Student: The target is a homing endonuclease LAGLIDADG domain-containing protein from the Parcubacteria group.

Target sequence: MWLLGLGLYIGEGTKTYENVRIINSDPNVVNLAIKWFKEICKVKNDNITITLHLYPDNDLKECIDFWMETTGLTLKNFRKTQLDRRKDKSTIRKRALPFGTAHINIICNGNKKYGVKLHRRLMGWINGVLSQS

Starting minibinder: DGYELKQEFIIEGVKDGKKYKLVLSTYLRGKKLKAKFKPYGKDEKFEKLAAELKKEFEEVFEKYKNNKLFNLIRLAFFFYVVKKFKSFLDN

The two are predicted to dock like this:
């Protein structure tokens, strides 16, 4: 009910309502992406959900704790963990993905202050780093 | 063999009651890193934008896929895609 009311407060711009999904096992990518959308789109934690996709021999509690620390999210942001039941050949996949894969969903409201300037600064920083290599 | 290192970035939104989506995927097929760009949506302006972004994504992938900072480059490219996508939705 209050979410519907929030939509009414934003209402005249709801045509630009965006949803972002990030599927990644790299904690640095997930963390940076969440920080970026919080800064750019003023996304609150209430607009972020995380679903873990684990292999059968991953420890569920260990994986949840890891991703909570990585993201700063709490259990209320977690959706039901999915077991990846694709037939695998070895523990090699466990070693490559020790905490599984995070599926992050971000509701990015139509914030008109999404700044070209902020993008240009980030792109400039990335280009500077690449030029040193 | 599956996609051991599949990573996806997805942006979707609504314009005039119609849904639009862009999916950027990077994955392993065997030992080789692969990339795919998939647009979803029927609109001439969107399809033109998507074709442009797809070509740019393929160029970035081929140029930087072996760079040790490729994860950051890929994320930065996705932010650029988000900007272009929001501009389409707002127009």
């Amino acid at each position: 009910m209050w979410l519907l009311g929030l939509g009414l407060y934003i209402g005249e711009g709801t045509k630009t309502y965006e949803n972002v999904r990030i599927i990644n096992s790299d904690p640095n990518v997930v963390n940076l992406a969440i920080k970026w959308f919080k800064e750019i789109c003023k996304v609150k934690n209430d607009n972020i959900t995380i679903t873990l996709h684990l292999y059968p021999d991953n420890d569920l509690k260990e994986c949840i704790d890891f991703w909570m620390e990585t993201t700063g999210l709490t259990l209320k942001n977690f959706r039901k963990t999915q077991l990846d039941r694709r037939k695998d050949k070895s523990t090699i996949r466990k070693r490559a993905l020790p905490f599984g894969t995070a599926h992050i969903n971000i509701i990015c409201n139509g914030n008109k202050k999404y700044g070209v300037k902020l993008h240009r600064r980030l792109m400039g920083w990335i280009n500077g780093v690449l030029s040193q290599s | 063999d599956g996609y051991e290192l599949k990573q996806e970035f997805i942006i979707e939104g609504v314009k005039d009651g119609k849904k639009y989506k862009l999916v950027l995927s990077t994955y392993l097929r065997g030992k080789k890193l692969k990339a795919k760009f998939k647009p979803y949506g029927k609109d001439e302006k969107f399809e033109k934008l998507a074709a442009e972004l797809k070509k740019e994504f393929e160029e970035v992938f081929e140029k930087y896929k072996n760079n040790k900072l490729f994860n950051l480059i890929r994320l930065a490219f996705f932010f650029y895609v988000v900007k272009k996508f929001k501009s389409f939705l707002d127009n």

Tutor: All structures and binding effects here are computed, not measured.

Student: What does the binder change L75P do?

Tutor: It is expected to reduce affinity sharply. Leu75, in the binder's second helix, rests against target Leu32 and Ala33, whereas the proline variant cannot be placed reliably. Proline lacks a backbone NH and probably disrupts the helix.

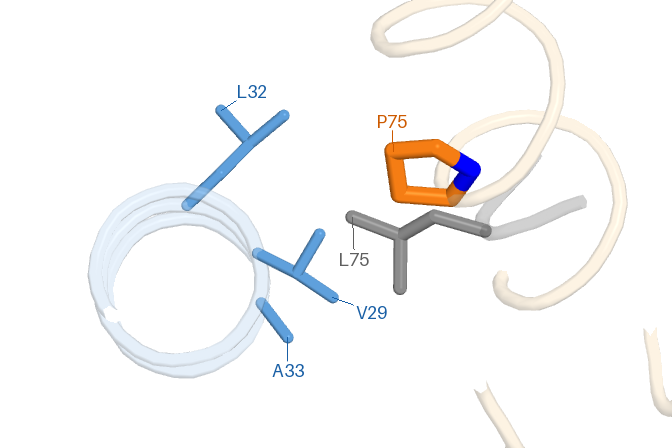
L75P near target Val29, Leu32 and Ala33, with the old side chain gray, the new orange and target residues blue. The close-ups each come from a single predicted structure, whose polar contacts are dashed; the text counts only contacts that most of the models share.

Student: And F79N, in the same helix?

Tutor: This is expected to be a much weaker binder, with no dependable pose. Phe79 meets target Trp36, Phe37 and Leu122, and its backbone hydrogen-bonds to Tyr114. Small, polar asparagine likely suits that greasy patch poorly.

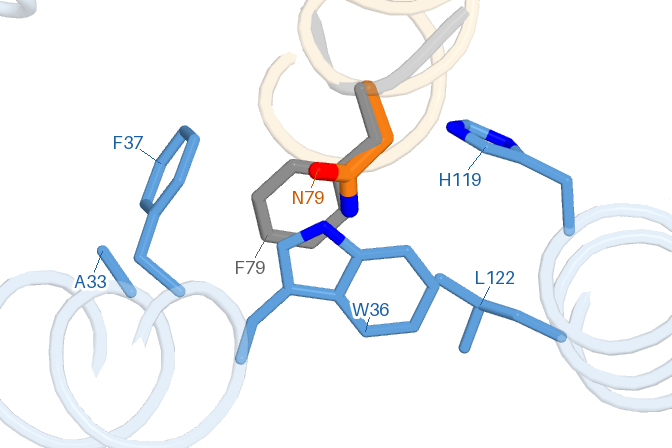
F79N laid onto the earlier pose, with target Trp36, Phe37 and Leu122.

Student: What about E12V/G13D, in the first strand?

Tutor: Affinity is expected to fall steeply, and the pose becomes uncertain. Glu12 pairs backbones with target Asn19 and makes a further hydrogen bond to it, while Gly13 grazes target Tyr17 and Glu18. Lost polar bonding or an acid beside Glu18 could be responsible.

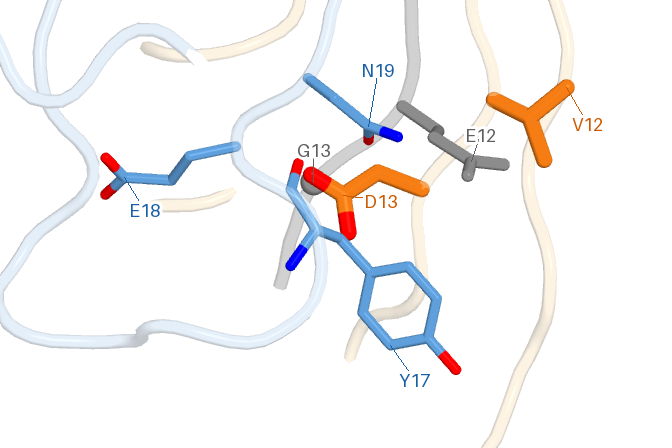
E12V/G13D with target Tyr17, Glu18 and Asn19.

Student: How does E8Y/I73T fare?

Tutor: It is expected to bind far more weakly, and no clear pose emerges. Binder Glu8 pairs backbones with target Ile23, and Ile73 in the second helix contacts target Leu130. Threonine may weaken that hydrophobic contact, but neither change is isolated.

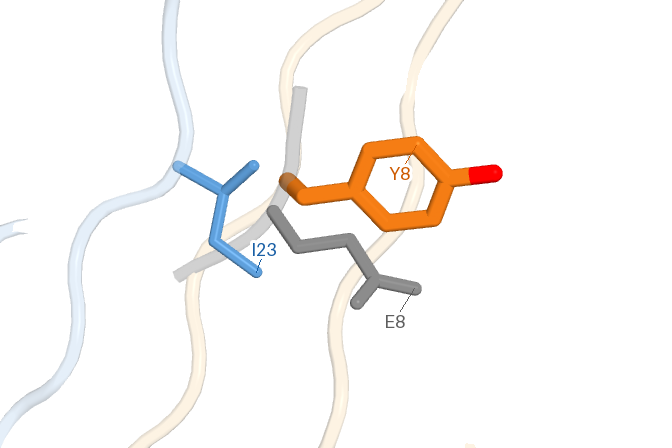
E8Y with target Ile23.

Student: And I10L/E12V?

Tutor: The pair is expected to reduce affinity greatly, leaving no trustworthy pose. Binder Ile10 and Glu12 normally pair with the target strand at Arg21 and Asn19. E12V recurs, making it a suspect, though an unproven one.

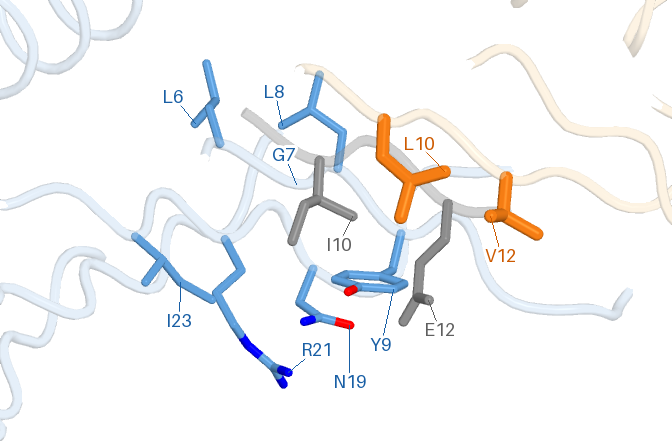
I10L/E12V with target Asn19, Arg21 and Ile23.

Student: What happens with Y80H/K83N, in the second helix?

Tutor: Expected affinity is about the same, so the starting design remains the baseline. His80 engages target His119 more than tyrosine does, but Asn83 gives up lysine's contact with target Tyr114, and Phe79 loses its hydrogen bond there. These may cancel.

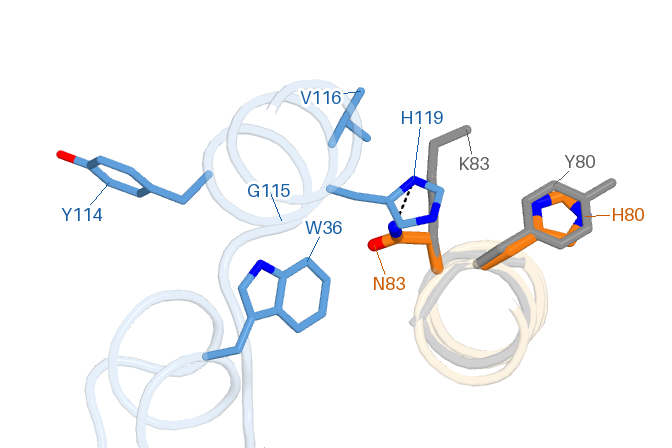
Y80H/K83N with target Tyr114 and His119.

Student: What about I10T/L69G?

Tutor: This is expected to be a stronger binder, and becomes the baseline. Thr10 keeps the backbone bond to target Arg21 without isoleucine's packing, and loop residue 69 lets go of target Val129. These lost contacts don't explain the gain.

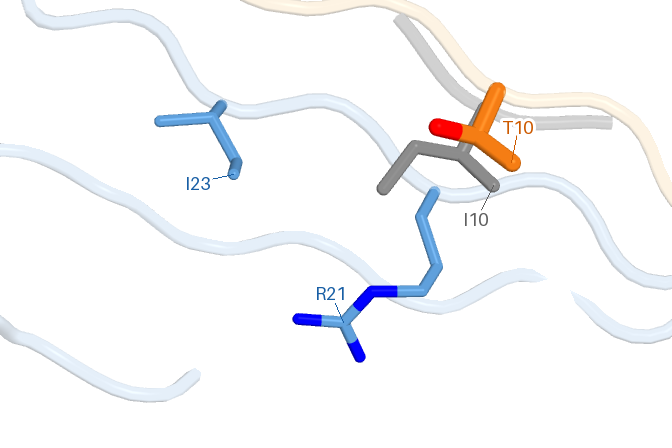
I10T with target Arg21 and Ile23.

Student: And K86F, late in the second helix?

Tutor: It is expected to enhance affinity, and is kept. Lys86 forms a salt bridge with target Glu18, while Phe86 lies against target Cys41, Lys112 and Tyr114. Burying nonpolar surface there is probably worth more than the charge pair.

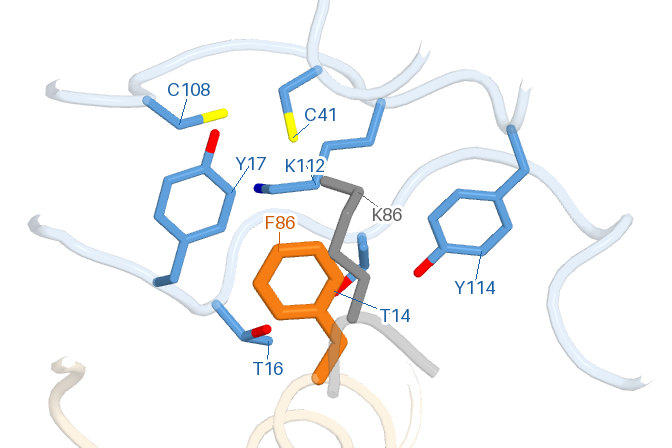
K86F with target Cys41, Lys112 and Tyr114.

Student: What does K6E/A76Y do?

Tutor: Stronger binding is expected, so both changes join the baseline. In the second helix, Ala76 contacts target Ile126, while Tyr76 also reaches Leu32, Trp125 and Val129 in a shifted pose. Strand residue 6 only brushes target Ile23 either way. This variant can't separate their effects.

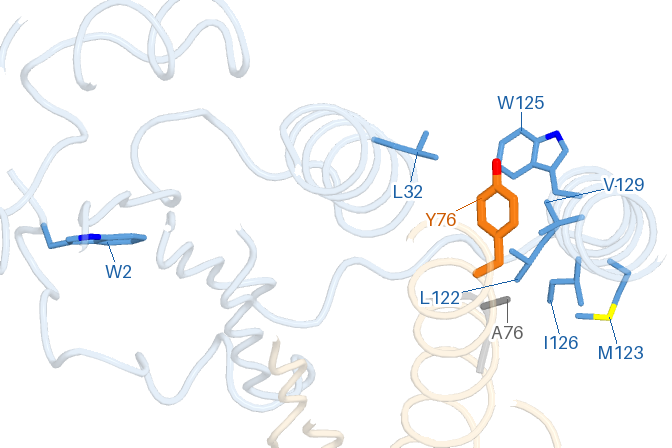
A76Y with target Leu32, Trp125, Ile126 and Val129.

Student: What if Y76A restores the alanine?

Tutor: Affinity is expected to hold roughly steady, and the baseline keeps Tyr76. Alanine retains only target Ile126, so the ring's extra contacts seem dispensable. That hints at a contribution from K6E, which its own contacts don't explain.

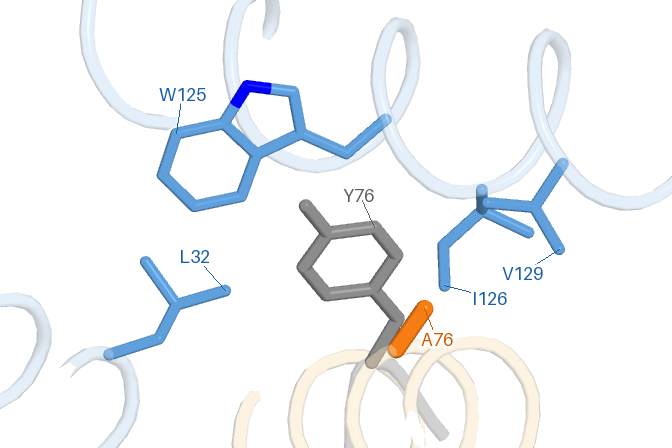
Y76A with target Leu32, Trp125, Ile126 and Val129.

Student: And G13A, in the first strand?

Tutor: That is expected to be a far weaker binder. Ala13 presses on target Glu18, which glycine only skims, and binder Ile73 loses target Val129. Perhaps this spot has no room for a side chain or needs glycine's backbone freedom, which would also fit E12V/G13D.

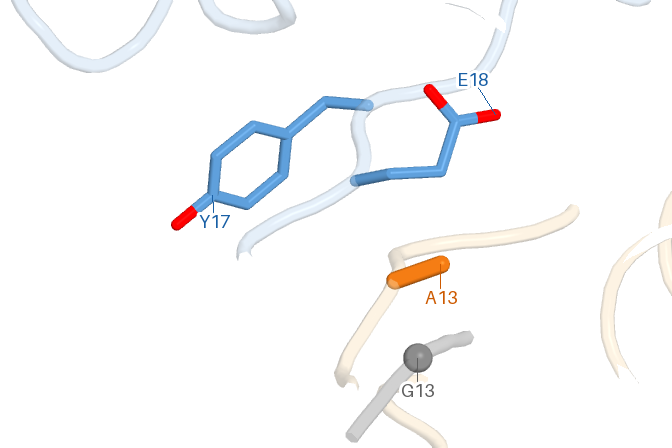
G13A with target Tyr17 and Glu18.

Student: How about L28S/Y76A?

Tutor: Little difference in affinity is expected, and the baseline stays. Residue 28, in the second strand, has no persistent target contact in either form. Ala76 touches target Trp125 and Ile126, while binder Leu72 gains Val29 and Trp125, possibly compensating for the ring.

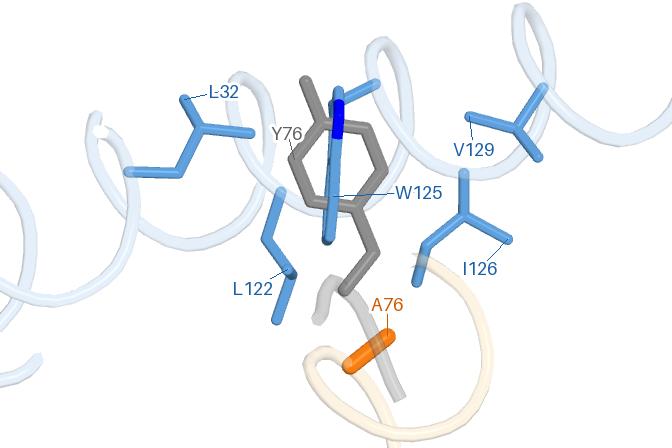
Y76A with target Leu32, Leu122, Trp125, Ile126 and Val129.

Student: And K83E/F86L?

Tutor: It is expected to bind about equally well, and isn't adopted. The pose shifts: residue 83 leaves target Tyr114 and His119 to hydrogen-bond with the Gly7 backbone, and residue 86 trades target Glu18, Cys41 and Lys112 for Thr16 and Tyr17. The new contacts may offset the losses.

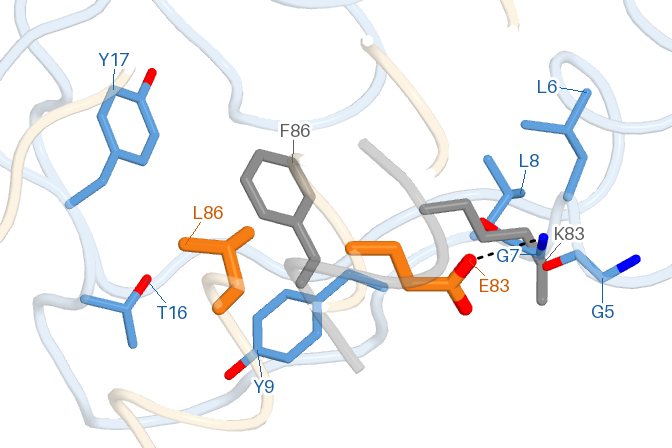
K83E/F86L with target Gly7, Thr16 and Tyr17.

Student: What about L72K, early in the second helix?

Tutor: This change is expected to reduce affinity severely. Leu72 only lightly touches target Val29 and Leu32, and lysine still grazes Leu32, so contacts explain little. A charge beside this hydrophobic surface may be costly.

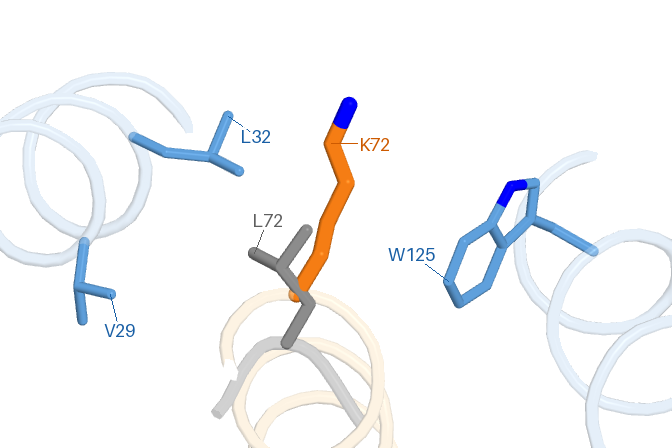
L72K with target Val29, Leu32 and Trp125.

Student: And F79Q?

Tutor: A much weaker binder is expected. Phe79 nestles among target Leu32, Ala33, Trp36 and Leu122. The variant docks differently, with Gln79 hydrogen-bonding to target Asp59 and touching Leu60. As with asparagine, a polar amide seems unable to hold the original patch.

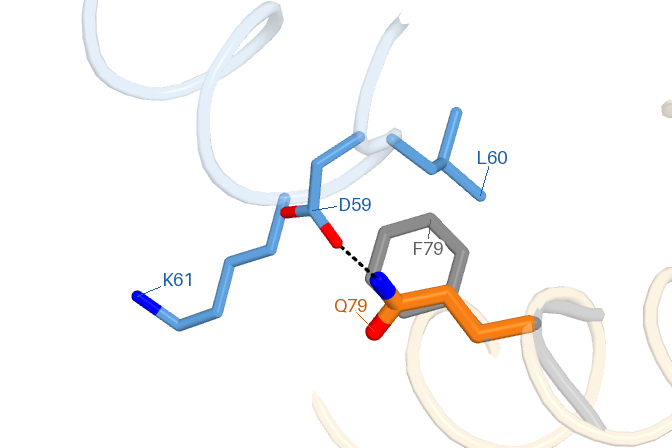
F79Q, with the old binder laid onto the new pose, near target Asp59, Leu60 and Lys61.

Student: What does E8A/F79I do?

Tutor: It is expected to reduce affinity. Ala8 preserves the backbone bond and packing with target Ile23, but Ile79 keeps only Trp36 of phenylalanine's target partners. Incomplete filling of that patch is the likelier cause, though E8A may contribute.

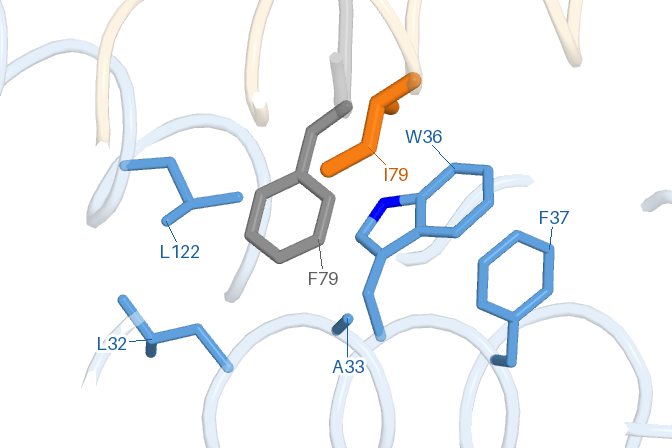
F79I with target Leu32, Ala33, Trp36 and Leu122.

Student: And L75I?

Tutor: Binding is expected to be far weaker. Ile75 keeps target Val29 and Leu32 and adds Ala33, but the pose shifts, separating binder Ile73 from target Val129 and binder Lys83 from target His119. Branching next to the backbone may fit this helical site poorly.

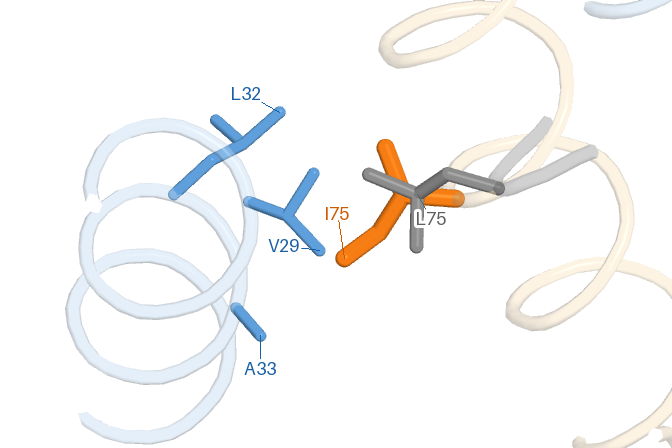
L75I with target Val29, Leu32 and Ala33.

Student: How about F9L/T10Y, in the first strand?

Tutor: This is expected to be a weaker binder. Leu9 keeps target Ile22 but loses Val29, while Tyr10 retains the backbone bond to target Arg21 and adds packing there. Leucine's shorter reach may matter, but either change could be responsible.

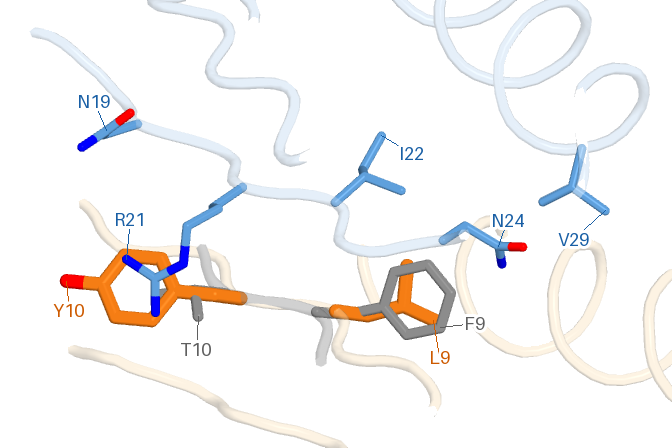
F9L/T10Y with target Arg21, Ile22 and Val29.

Student: Which design is best overall?

Tutor: The one carrying K6E/I10T/L69G/A76Y/K86F, which is expected to be a much stronger binder than the start.

Its sequence: DGYELEQEFTIEGVKDGKKYKLVLSTYLRGKKLKAKFKPYGKDEKFEKLAAELKKEFEEVFEKYKNNKGFNLIRLYFFFYVVKKFFSFLDN

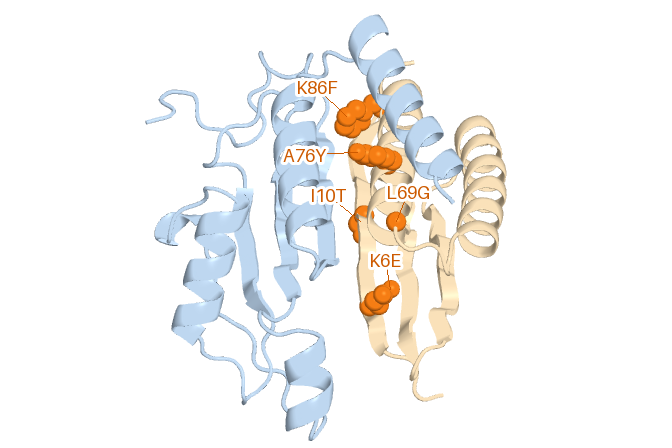
The final complex, with the target pale blue, the binder pale orange and changed side chains as orange spheres.

Student: So what does this target want from a binder?

Tutor: The predictions favor a paired strand beside a hydrophobic helix face. Binder residues 8, 10 and 12 bond through their backbones to target Ile23, Arg21 and Asn19, with Phe9 reaching Ile22 and Val29, and glycine preferred at 13.

On the helix, they favor leucine at 72 and 75 near target Val29 and Leu32, phenylalanine at 79 against Trp36 and Leu122, and a nonpolar side chain such as phenylalanine at 86. Position 76 accepts alanine or tyrosine. They disfavor a side chain at 13, lysine at 72, proline or isoleucine at 75, and polar amides at 79.